# Nanobody edits against a DUF1878 family protein

The target is a DUF1878 family protein from Bacillaceae.

Target sequence: MDINEVMKRMNKLEYHQKLLLKVIENRNLEFFKLIVEKSLTEREVKDFFRLCEELSMELEEQKAEGFVYFHPLYNKFKYGLHKNLEPKEVVQACLAQGLFSSLMSEFVKYP

Starting nanobody, numbered sequentially along the chain: QVQLQESGGGLVQAGGSLRLSCAASGNIDIDDYSGWYRQAPGKEREFVAAIMRRGGTDYADSVKGRFTISRDNAKNTVYLQMNSLKPEDTAVYYCASGPQFYWGQGTQVTVSS

In silico complex, binder last:
């Protein structure tokens, strides 16, 4: 294991430690609890945020065009989601923490 | 150590406007995700608005069309323009930024009828 891999592991541990301290102090951080449980890195969380932003923009465009059915967007979410994350669990955790609320409010409707 | 500072709250009559500011210290990255949340007495903290890396925005249904979130990266500051305020908007407003979700101290907004 080279120094770059060691540094990546250390950065992940520091990120998780910061999140764990917040979980102890703040009860409504269900998404971050999930990130710790599934061992995602900060970069992987940023990737998730970028995916959700992209889908949120698509959702707004489709709503403006009169669409009322968004299962294809939910499929894009599932395909783009980190392998350790379960889609329904992530949707619920984001709603509980107040992240990407418009997007997740649509996604929660789909089985 | 305070990393985010909310300001701009106050007392305003229904139908009025307020502009909230959230100034971040230079080491906080407000670009990835910045959001406003509010907590009324006896209630859980709820989502109000968010702005994302590419400028995408998200609003709670209760404020859509009345509130506008924006960001000034040069000042490392996030804003919430609140128009057509209602008594139901009375709460302490908090900002949160980044993937680490730093919280501010909050600013009180009171809307009288």
């Amino acid at each position: 294991m080279d120094i770059n891999e060691v540094m990546k592991r250390m950065n992940k541990l520091e990120y998780h430690q910061k999140l764990l301290l917040k979980v102890i102090e703040n009860r409504n951080l269900e998404f971050f609890k999930l990130i710790v449980e599934k061992s995602l890195t900060e970069r992987e969380v940023k990737d998730f945020f970028r995916l959700c932003e992209e889908l949120s923009m698509e959702l707004e465009e489709q709503k403006a065009e009169g669409f009322v059915y968004f299962h294809p967007l939910y499929n894009k979410f599932k395909y783009g989601l980190h392998k350790n994350l379960e889609p329904k669990e992530v949707v619920q955790a984001c709603l509980a923490q107040g992240l990407f609320s418009s997007l997740m409010s649509e996604f929660v409707k789909y089985p | 150590q305070v990393q985010l500072q909310e300001s701009g709250g106050g007392l305003v009559q229904a139908g009025g406007s307020l502009r909230l500011s959230c100034a971040a210290s230079g080491n906080i990255d407000i670009d990835d995700y910045s959001g406003w949340y509010r907590q009324a007495p006896g209630k859980e903290r709820e989502f109000v608005a968010a702005i994302m890396r590419r400028g995408g925005t998200d609003y709670a249904d209760s404020v859509k069309g009345r509130f506008t979130i924006s960001r000034d990266n040069a000042k490392n500051t996030v804003y919430l323009q609140m128009n057509s305020l209602k008594p139901e908007d009375t709460a302490v407003y908090y900002c949160a930024s980044g993937p680490q979700f730093y919280w501010g101290q909050g600013t009180q907004v009171t809307v009288s009828s």

All structures and effects on binding here are computed estimates, and none has been tested by experiment.

## Variant 1

Q: The binder's P99, in CDR3, rests against target E42 and K46. Does P99T weaken predicted binding?

A: No, it strengthens it, and this variant becomes the current lead. Threonine keeps both contacts, reaches target F49, and hydrogen-bonds to E42 and, through its backbone, to Y15. Its hydroxyl and freer backbone probably suit this partly polar patch.

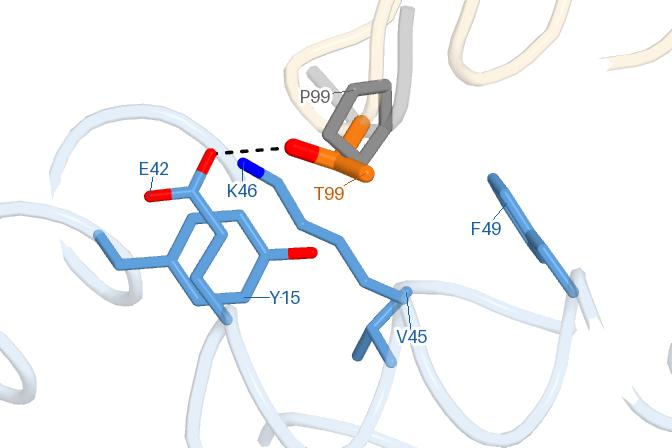
P99T beside target Y15, E42, V45, K46 and F49, with the old side chain gray, the new one orange and target residues blue. Here and below, any dashes link polar atoms that lie close in one sampled model; a bond that most other predictions lack is treated as absent in the text.

## Variant 2

Q: In the binder's CDR2, R53 and G55 make backbone hydrogen bonds to target E53, with R53 near the like-charged target R50. CDR3's Y102 grazes target K22. How would you summarise the binding consequence of R53D, G55S and Y102W?

A: Predicted binding is reduced, so the current lead stays. Binder S55 adds packing on target E53 and M57, and W102 on K22, but D53 loses the backbone bond. An acid beside target E53 may be unfavorable, though no edit is isolated.

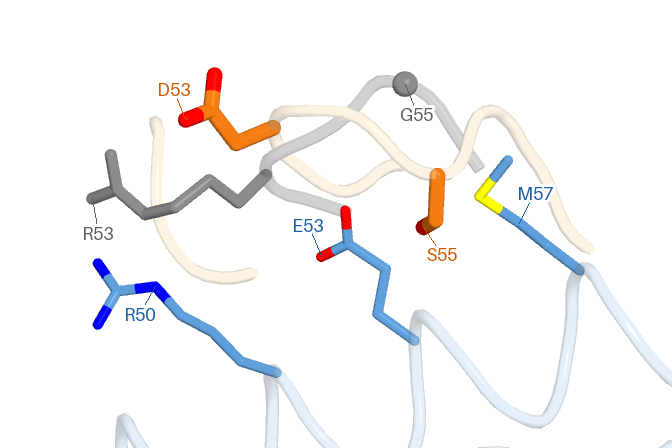
G55S and R53D with target R50, E53 and M57.

## Variant 3

Q: The binder's G56 bonds through its backbone to target E53, while T99 touches target Y15, E42, K46 and F49. What is the effect of G56N with T99Y?

A: Positive, by prediction, and both edits enter the current lead. Binder N56 lies against target M57, Y99 covers E42, V45, K46 and F49, and M52 reaches S56. Broader packing may outweigh the loss of several hydrogen bonds and of binder D32's salt bridge to target K46.

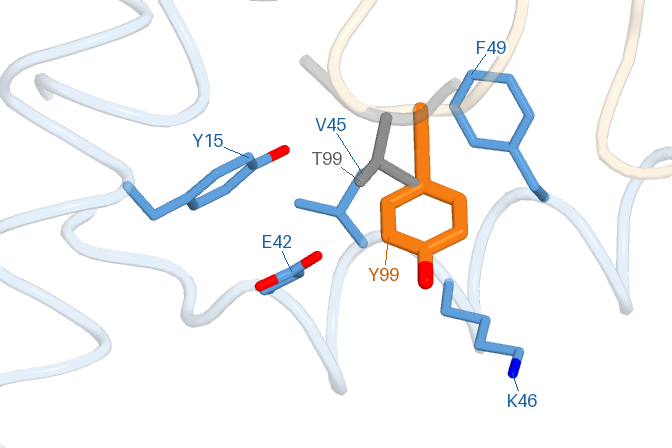
T99Y with target Y15, E42, V45, K46 and F49.

## Variant 4

Q: The binder's D58, in CDR2, hydrogen-bonds to the backbone of target S101 and S102 and to the S102 side chain. Does D58V weaken predicted binding?

A: Yes, greatly, and it is discarded. Valine only brushes target S102, and the binder's framework loses Y37's bond to target G98 and F47's packing on S101. The carboxylate probably anchors this region with bonds that a nonpolar side chain cannot make.

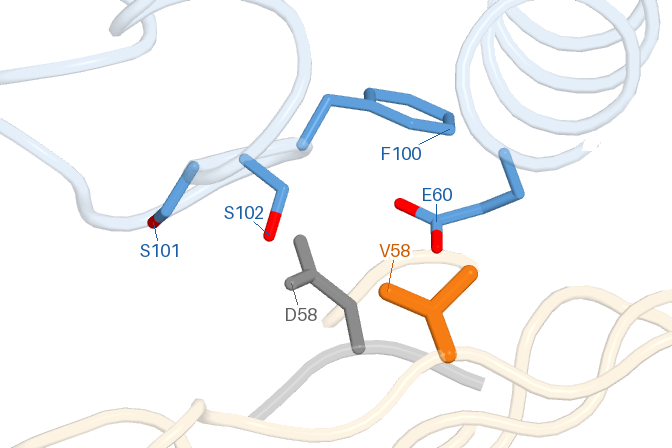
D58V with target E60, F100, S101 and S102.

## Variant 5

Q: Binder D58 holds target S101 and S102, Y99 covers E42, V45, K46 and F49, and F101 lies on L29 and F32. What do D58E, Y99K and F101L together mean for binding?

A: Predicted binding is sharply reduced, and the current lead stays. The variant cannot be placed reliably on the target, so contacts offer no explanation. Lengthening the acid, adding positive charge near target K46 and removing aromatic rings could each contribute.

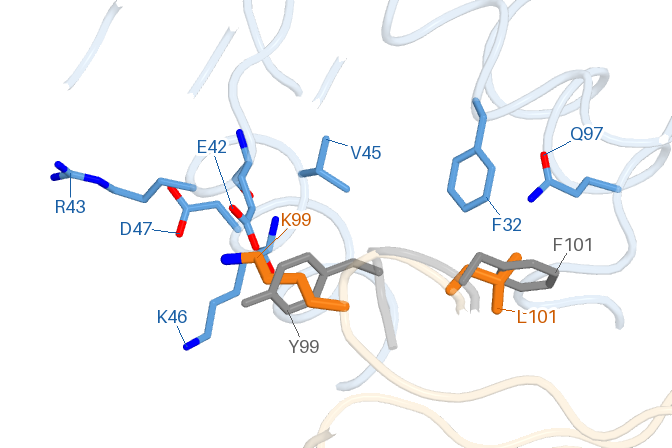
Y99K and F101L, laid onto the earlier design's pose, with target F32, E42, R43, V45, K46, D47 and Q97.

## Variant 6

Q: The binder's Y33, in CDR1, sits against target F49, L99 and F100 and hydrogen-bonds to the F100 backbone. What is the effect of Y33F?

A: Negative, in the model, so tyrosine stays. Phenylalanine still meets target F49 and L99 but loses F100, while binder Y99 slips off target E42 and V45. Only a hydroxyl is removed, suggesting that a polar group on this ring helps.

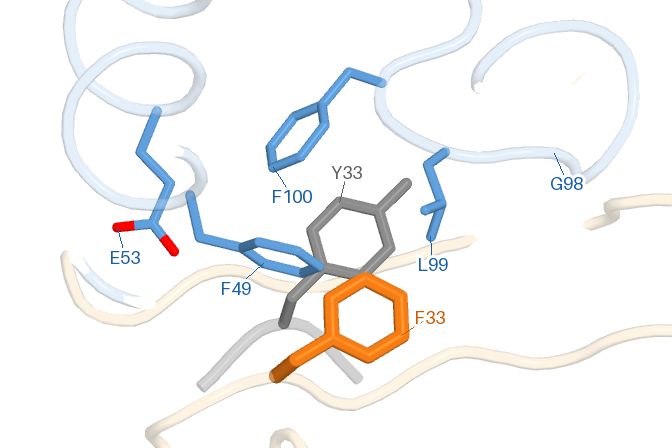
Y33F with target F49, E53, G98, L99 and F100.

## Variant 7

Q: Binder D31 and D32, in CDR1, skim target E53, and Y99 spans target E42, V45, K46 and F49. Do D31E, D32R and Y99F weaken predicted binding?

A: Yes, by a wide margin, and none is kept. Binder E31 finds no lasting partner, R32 brings positive charge near target K46, and F99 retains only K46 and F49. Repulsion and reduced packing are both plausible causes.

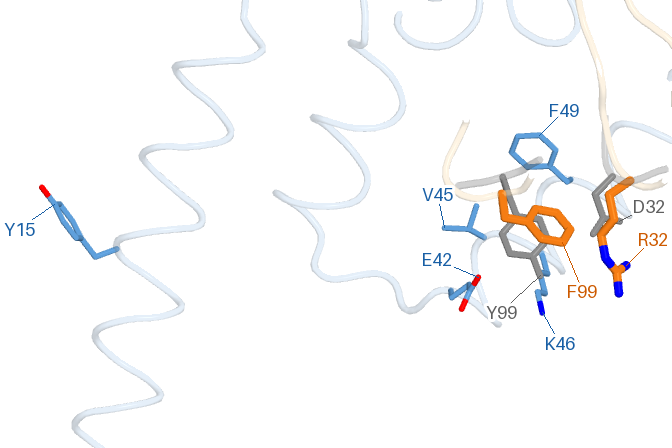
Y99F and D32R with target Y15, E42, V45, K46 and F49.

## Variant 8

Q: Binder R53 sits near target R50, G98 has no stable contact, and Q100 hydrogen-bonds to target E42. How would you sum up the consequence of R53S, G98D and Q100N?

A: Predicted binding is enhanced, and all three join the current lead. The binder settles into a different pose. Its S53 bonds to target E53 through both side chain and backbone, D98 grazes F32, and N100 bonds to the Q97 and G98 backbone while resting on L99. Binder Y99 now bonds to target E53 and Q97.

These bonds and relief from the arginine pairing probably outweigh some lost contacts and binder D58's approach to the like-charged target E60. No single edit can take the credit.

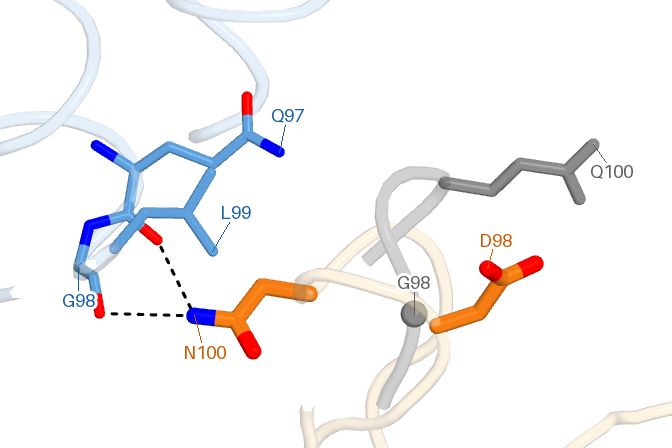
Q100N and G98D with target Q97, G98 and L99, the old binder laid onto the new pose.

## Variant 9

Q: Binder R54 forms a salt bridge with target E54 and touches M57, while N100 bonds to the backbone of target Q97 and G98. What is the effect of R54M with N100I?

A: The predicted effect is negative, and both are dropped. Binder M54 still touches target M57, and I100 lies on Q97 and L99, but the salt bridge and backbone bonds vanish. Nonpolar contact seems a poor substitute at one or both sites.

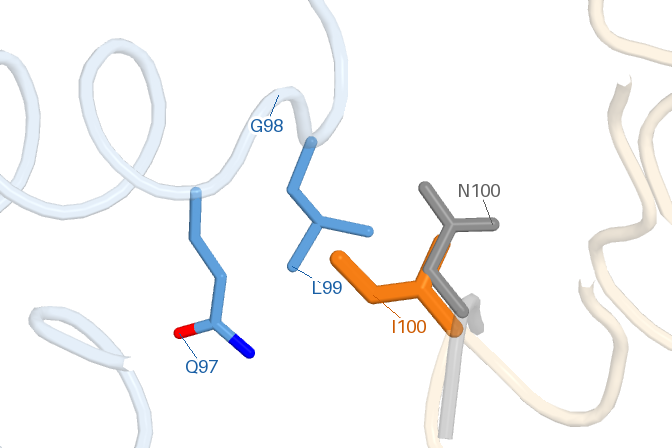
N100I with target Q97, G98 and L99.

## Variant 10

Q: The binder's M52, in CDR2, nestles against target E53, S56 and F100. Does M52L weaken predicted binding?

A: Yes, so methionine stays. Leucine keeps only target E53. Both side chains are hydrophobic, so shape is the likely difference: flexible, unbranched methionine appears to fit this space more fully.

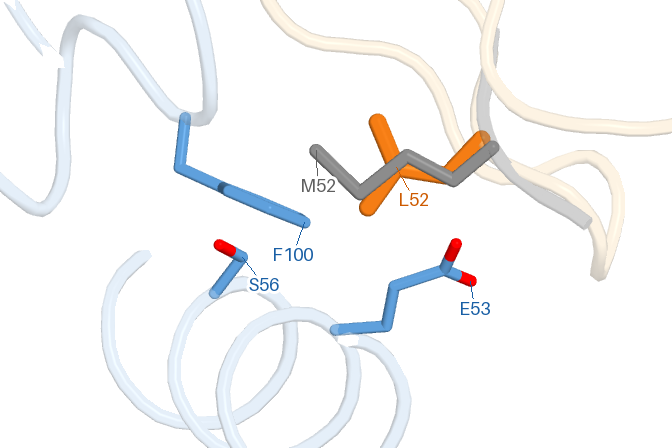
M52L with target E53, S56 and F100.

## Variant 11

Q: Binder Y33 lies on target L99 and F100 and bonds to the F100 backbone, while S53 bonds twice to target E53. What is the binding consequence of Y33H with S53N?

A: Computed binding is reduced, and the current lead stays. Binder H33 touches only target L99, N53 keeps just the backbone bond to E53, and N100 loses its bond to G98. Binder D58 regains a bond to target S101, apparently too little to compensate. This variant alone cannot separate the edits.

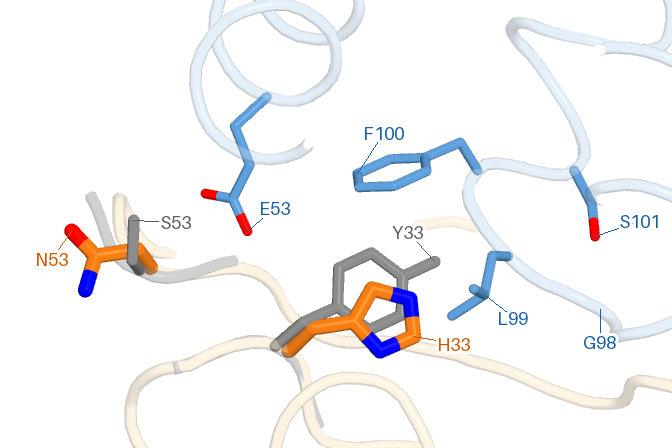
Y33H and S53N with target E53, G98, L99, F100 and S101.

## Variant 12

Q: Binder R54 pairs with target E54, and both it and N56 touch target M57. What is the effect of R54P with N56R?

A: Negative, as modelled, and neither is kept. Proline makes no lasting contact, and the new arginine only skirts target E53, M57 and E60. Binder M52 loses all three packing partners, while framework R45 gains a bond to target N28. The missing salt bridge or a distorted CDR2 may be responsible.

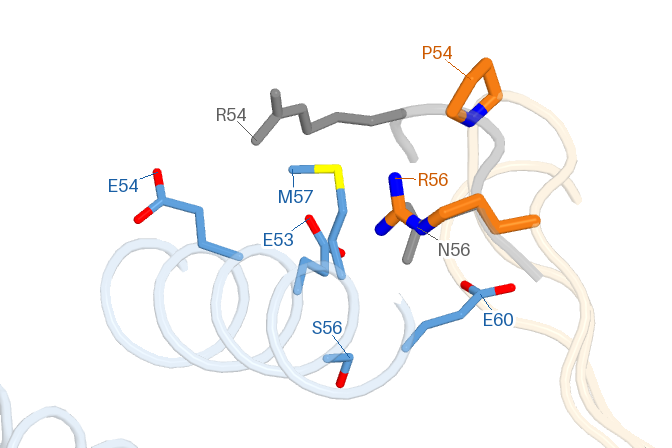
N56R and R54P with target E53, E54, S56, M57 and E60.

## Variant 13

Q: Binder Y33 contacts target L99 and F100, M52 meets E53, S56 and F100, and F101 rests on L29 and F32. Do Y33H, M52L and F101L weaken predicted binding?

A: Yes, severely, and the current lead stays. Binder H33 preserves tyrosine's contacts here, L52 loses target S56, and L101 trades L29 for K22. These modest changes do not explain so large a drop. M52L is unfavorable alone, and reshaping three packing residues together may compound its cost.

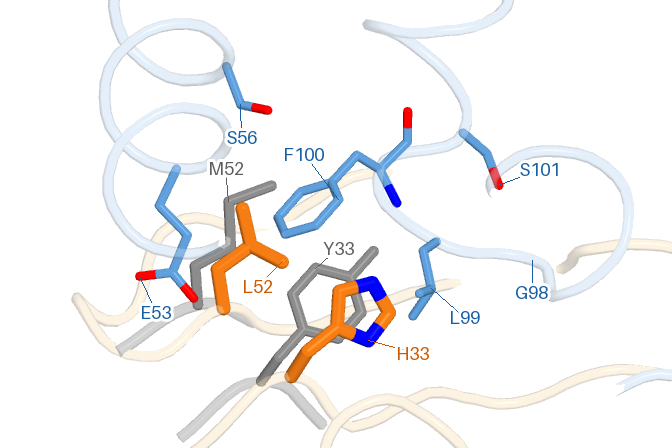
Y33H and M52L with target E53, S56, G98, L99, F100 and S101.

## Variant 14

Q: Binder Y99 lies against target F49, L99 and F100, bonding to E53 and, through its backbone, to Q97. How would you summarise the consequence of Y99I?

A: Predicted binding is reduced, so tyrosine stays. The pose moves, with isoleucine on target E42, V45, K46 and F49, the patch this position occupied earlier. Binder N100 loses both bonds to the target backbone. Tyrosine's ring and hydroxyl probably help hold CDR3 in the current lead's arrangement.

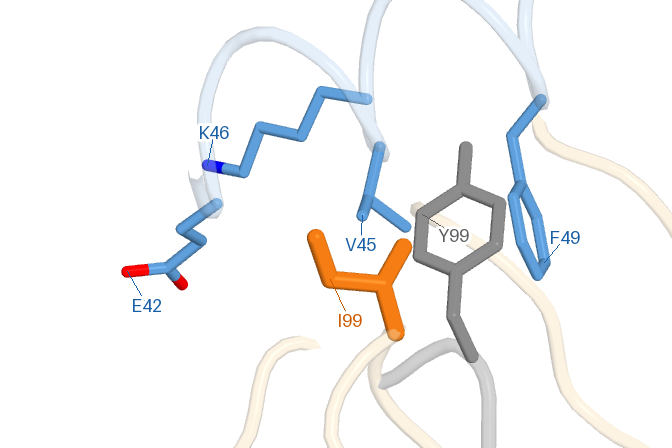
Y99I with target E42, V45, K46 and F49, the old binder laid onto the new pose.

## Variant 15

Q: Binder Y33 touches target L99 and F100 and bonds to the F100 backbone. What is the effect of Y33H alone?

A: About neutral, by prediction, and the current lead stays. Histidine keeps only target L99, and CDR3 loses its bonds to Q97. However, binder D58 gains a bond to target S101 and leaves E60, which may compensate. A smaller polar ring thus seems tolerable, pointing to S53N, or the combination, as the cost in variant 11.

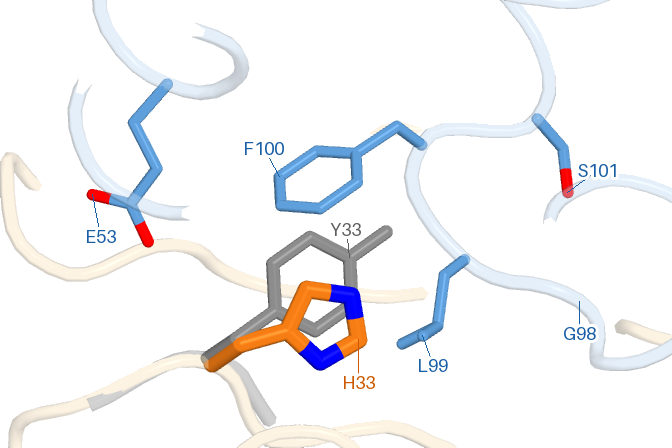
Y33H with target E53, G98, L99, F100 and S101.

## Variant 16

Q: Binder D29 and S34, in CDR1, have no stable target contacts, while F101 rests on target L29 and F32. Do D29S, S34T and F101L weaken predicted binding?

A: No, it is essentially unchanged, and the current lead stays. Binder S29 and T34 still lack partners, and L101 keeps target F32 while exchanging L29 for K22. Leucine appears to supply enough hydrophobic contact here.

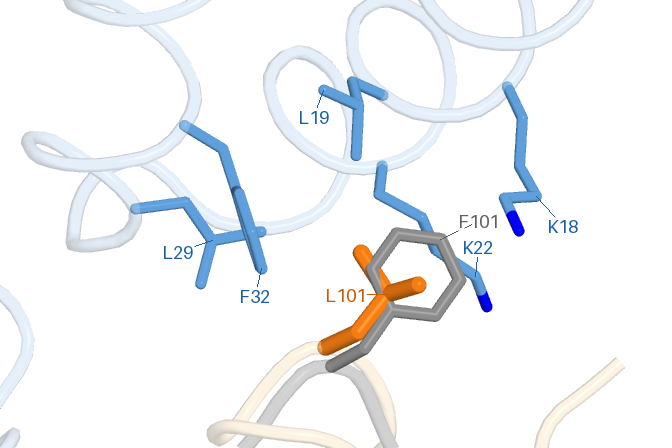
F101L with target K18, L19, K22, L29 and F32.

## What this target wants from a binder

The best design is variant 8, carrying R53S, G56N, G98D, P99Y and Q100N relative to the start. Its predicted binding is far better than the starting nanobody's, and its modelled interface is moderately confident.

Final sequence: QVQLQESGGGLVQAGGSLRLSCAASGNIDIDDYSGWYRQAPGKEREFVAAIMSRGNTDYADSVKGRFTISRDNAKNTVYLQMNSLKPEDTAVYYCASDYNFYWGQGTQVTVSS

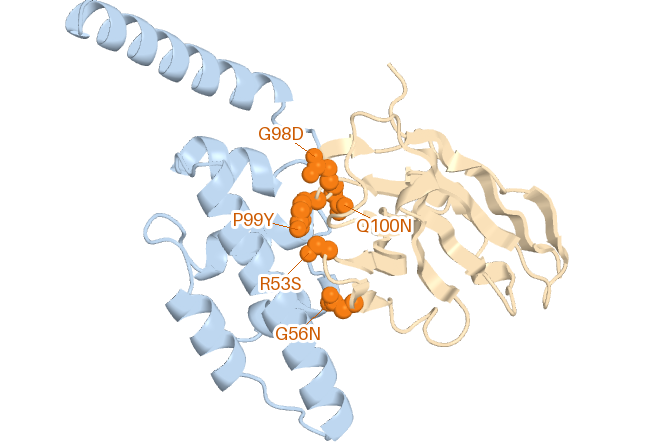
The whole final complex, with the target pale blue, the binder pale orange and side chains that differ from the start as orange spheres.

The predictions favor packing around target F49, L99 and F100, supported by hydrogen bonds to the target backbone from Q97 to S102. Single edits give the firmest guidance: the binder does well with aspartate at 58, methionine at 52, tyrosine at 99 and a polar ring, tyrosine or histidine, at 33. Its framework Y37 and F47 also meet this stretch but are never edited.

Grouped edits more tentatively favor serine at binder position 53 for target E53, arginine at 54 for target E54, and asparagine at 56 and 100 for target M57 and the Q97–G98 backbone, respectively. Binder position 101 seems to accept phenylalanine or leucine against target F32.

The predictions argue against replacing hydrogen-bonding side chains with nonpolar ones, above all at binder position 58, and against branched leucine at 52. Less certainly, they discourage positive charge near target K46 or R50 and changing several packing residues at once.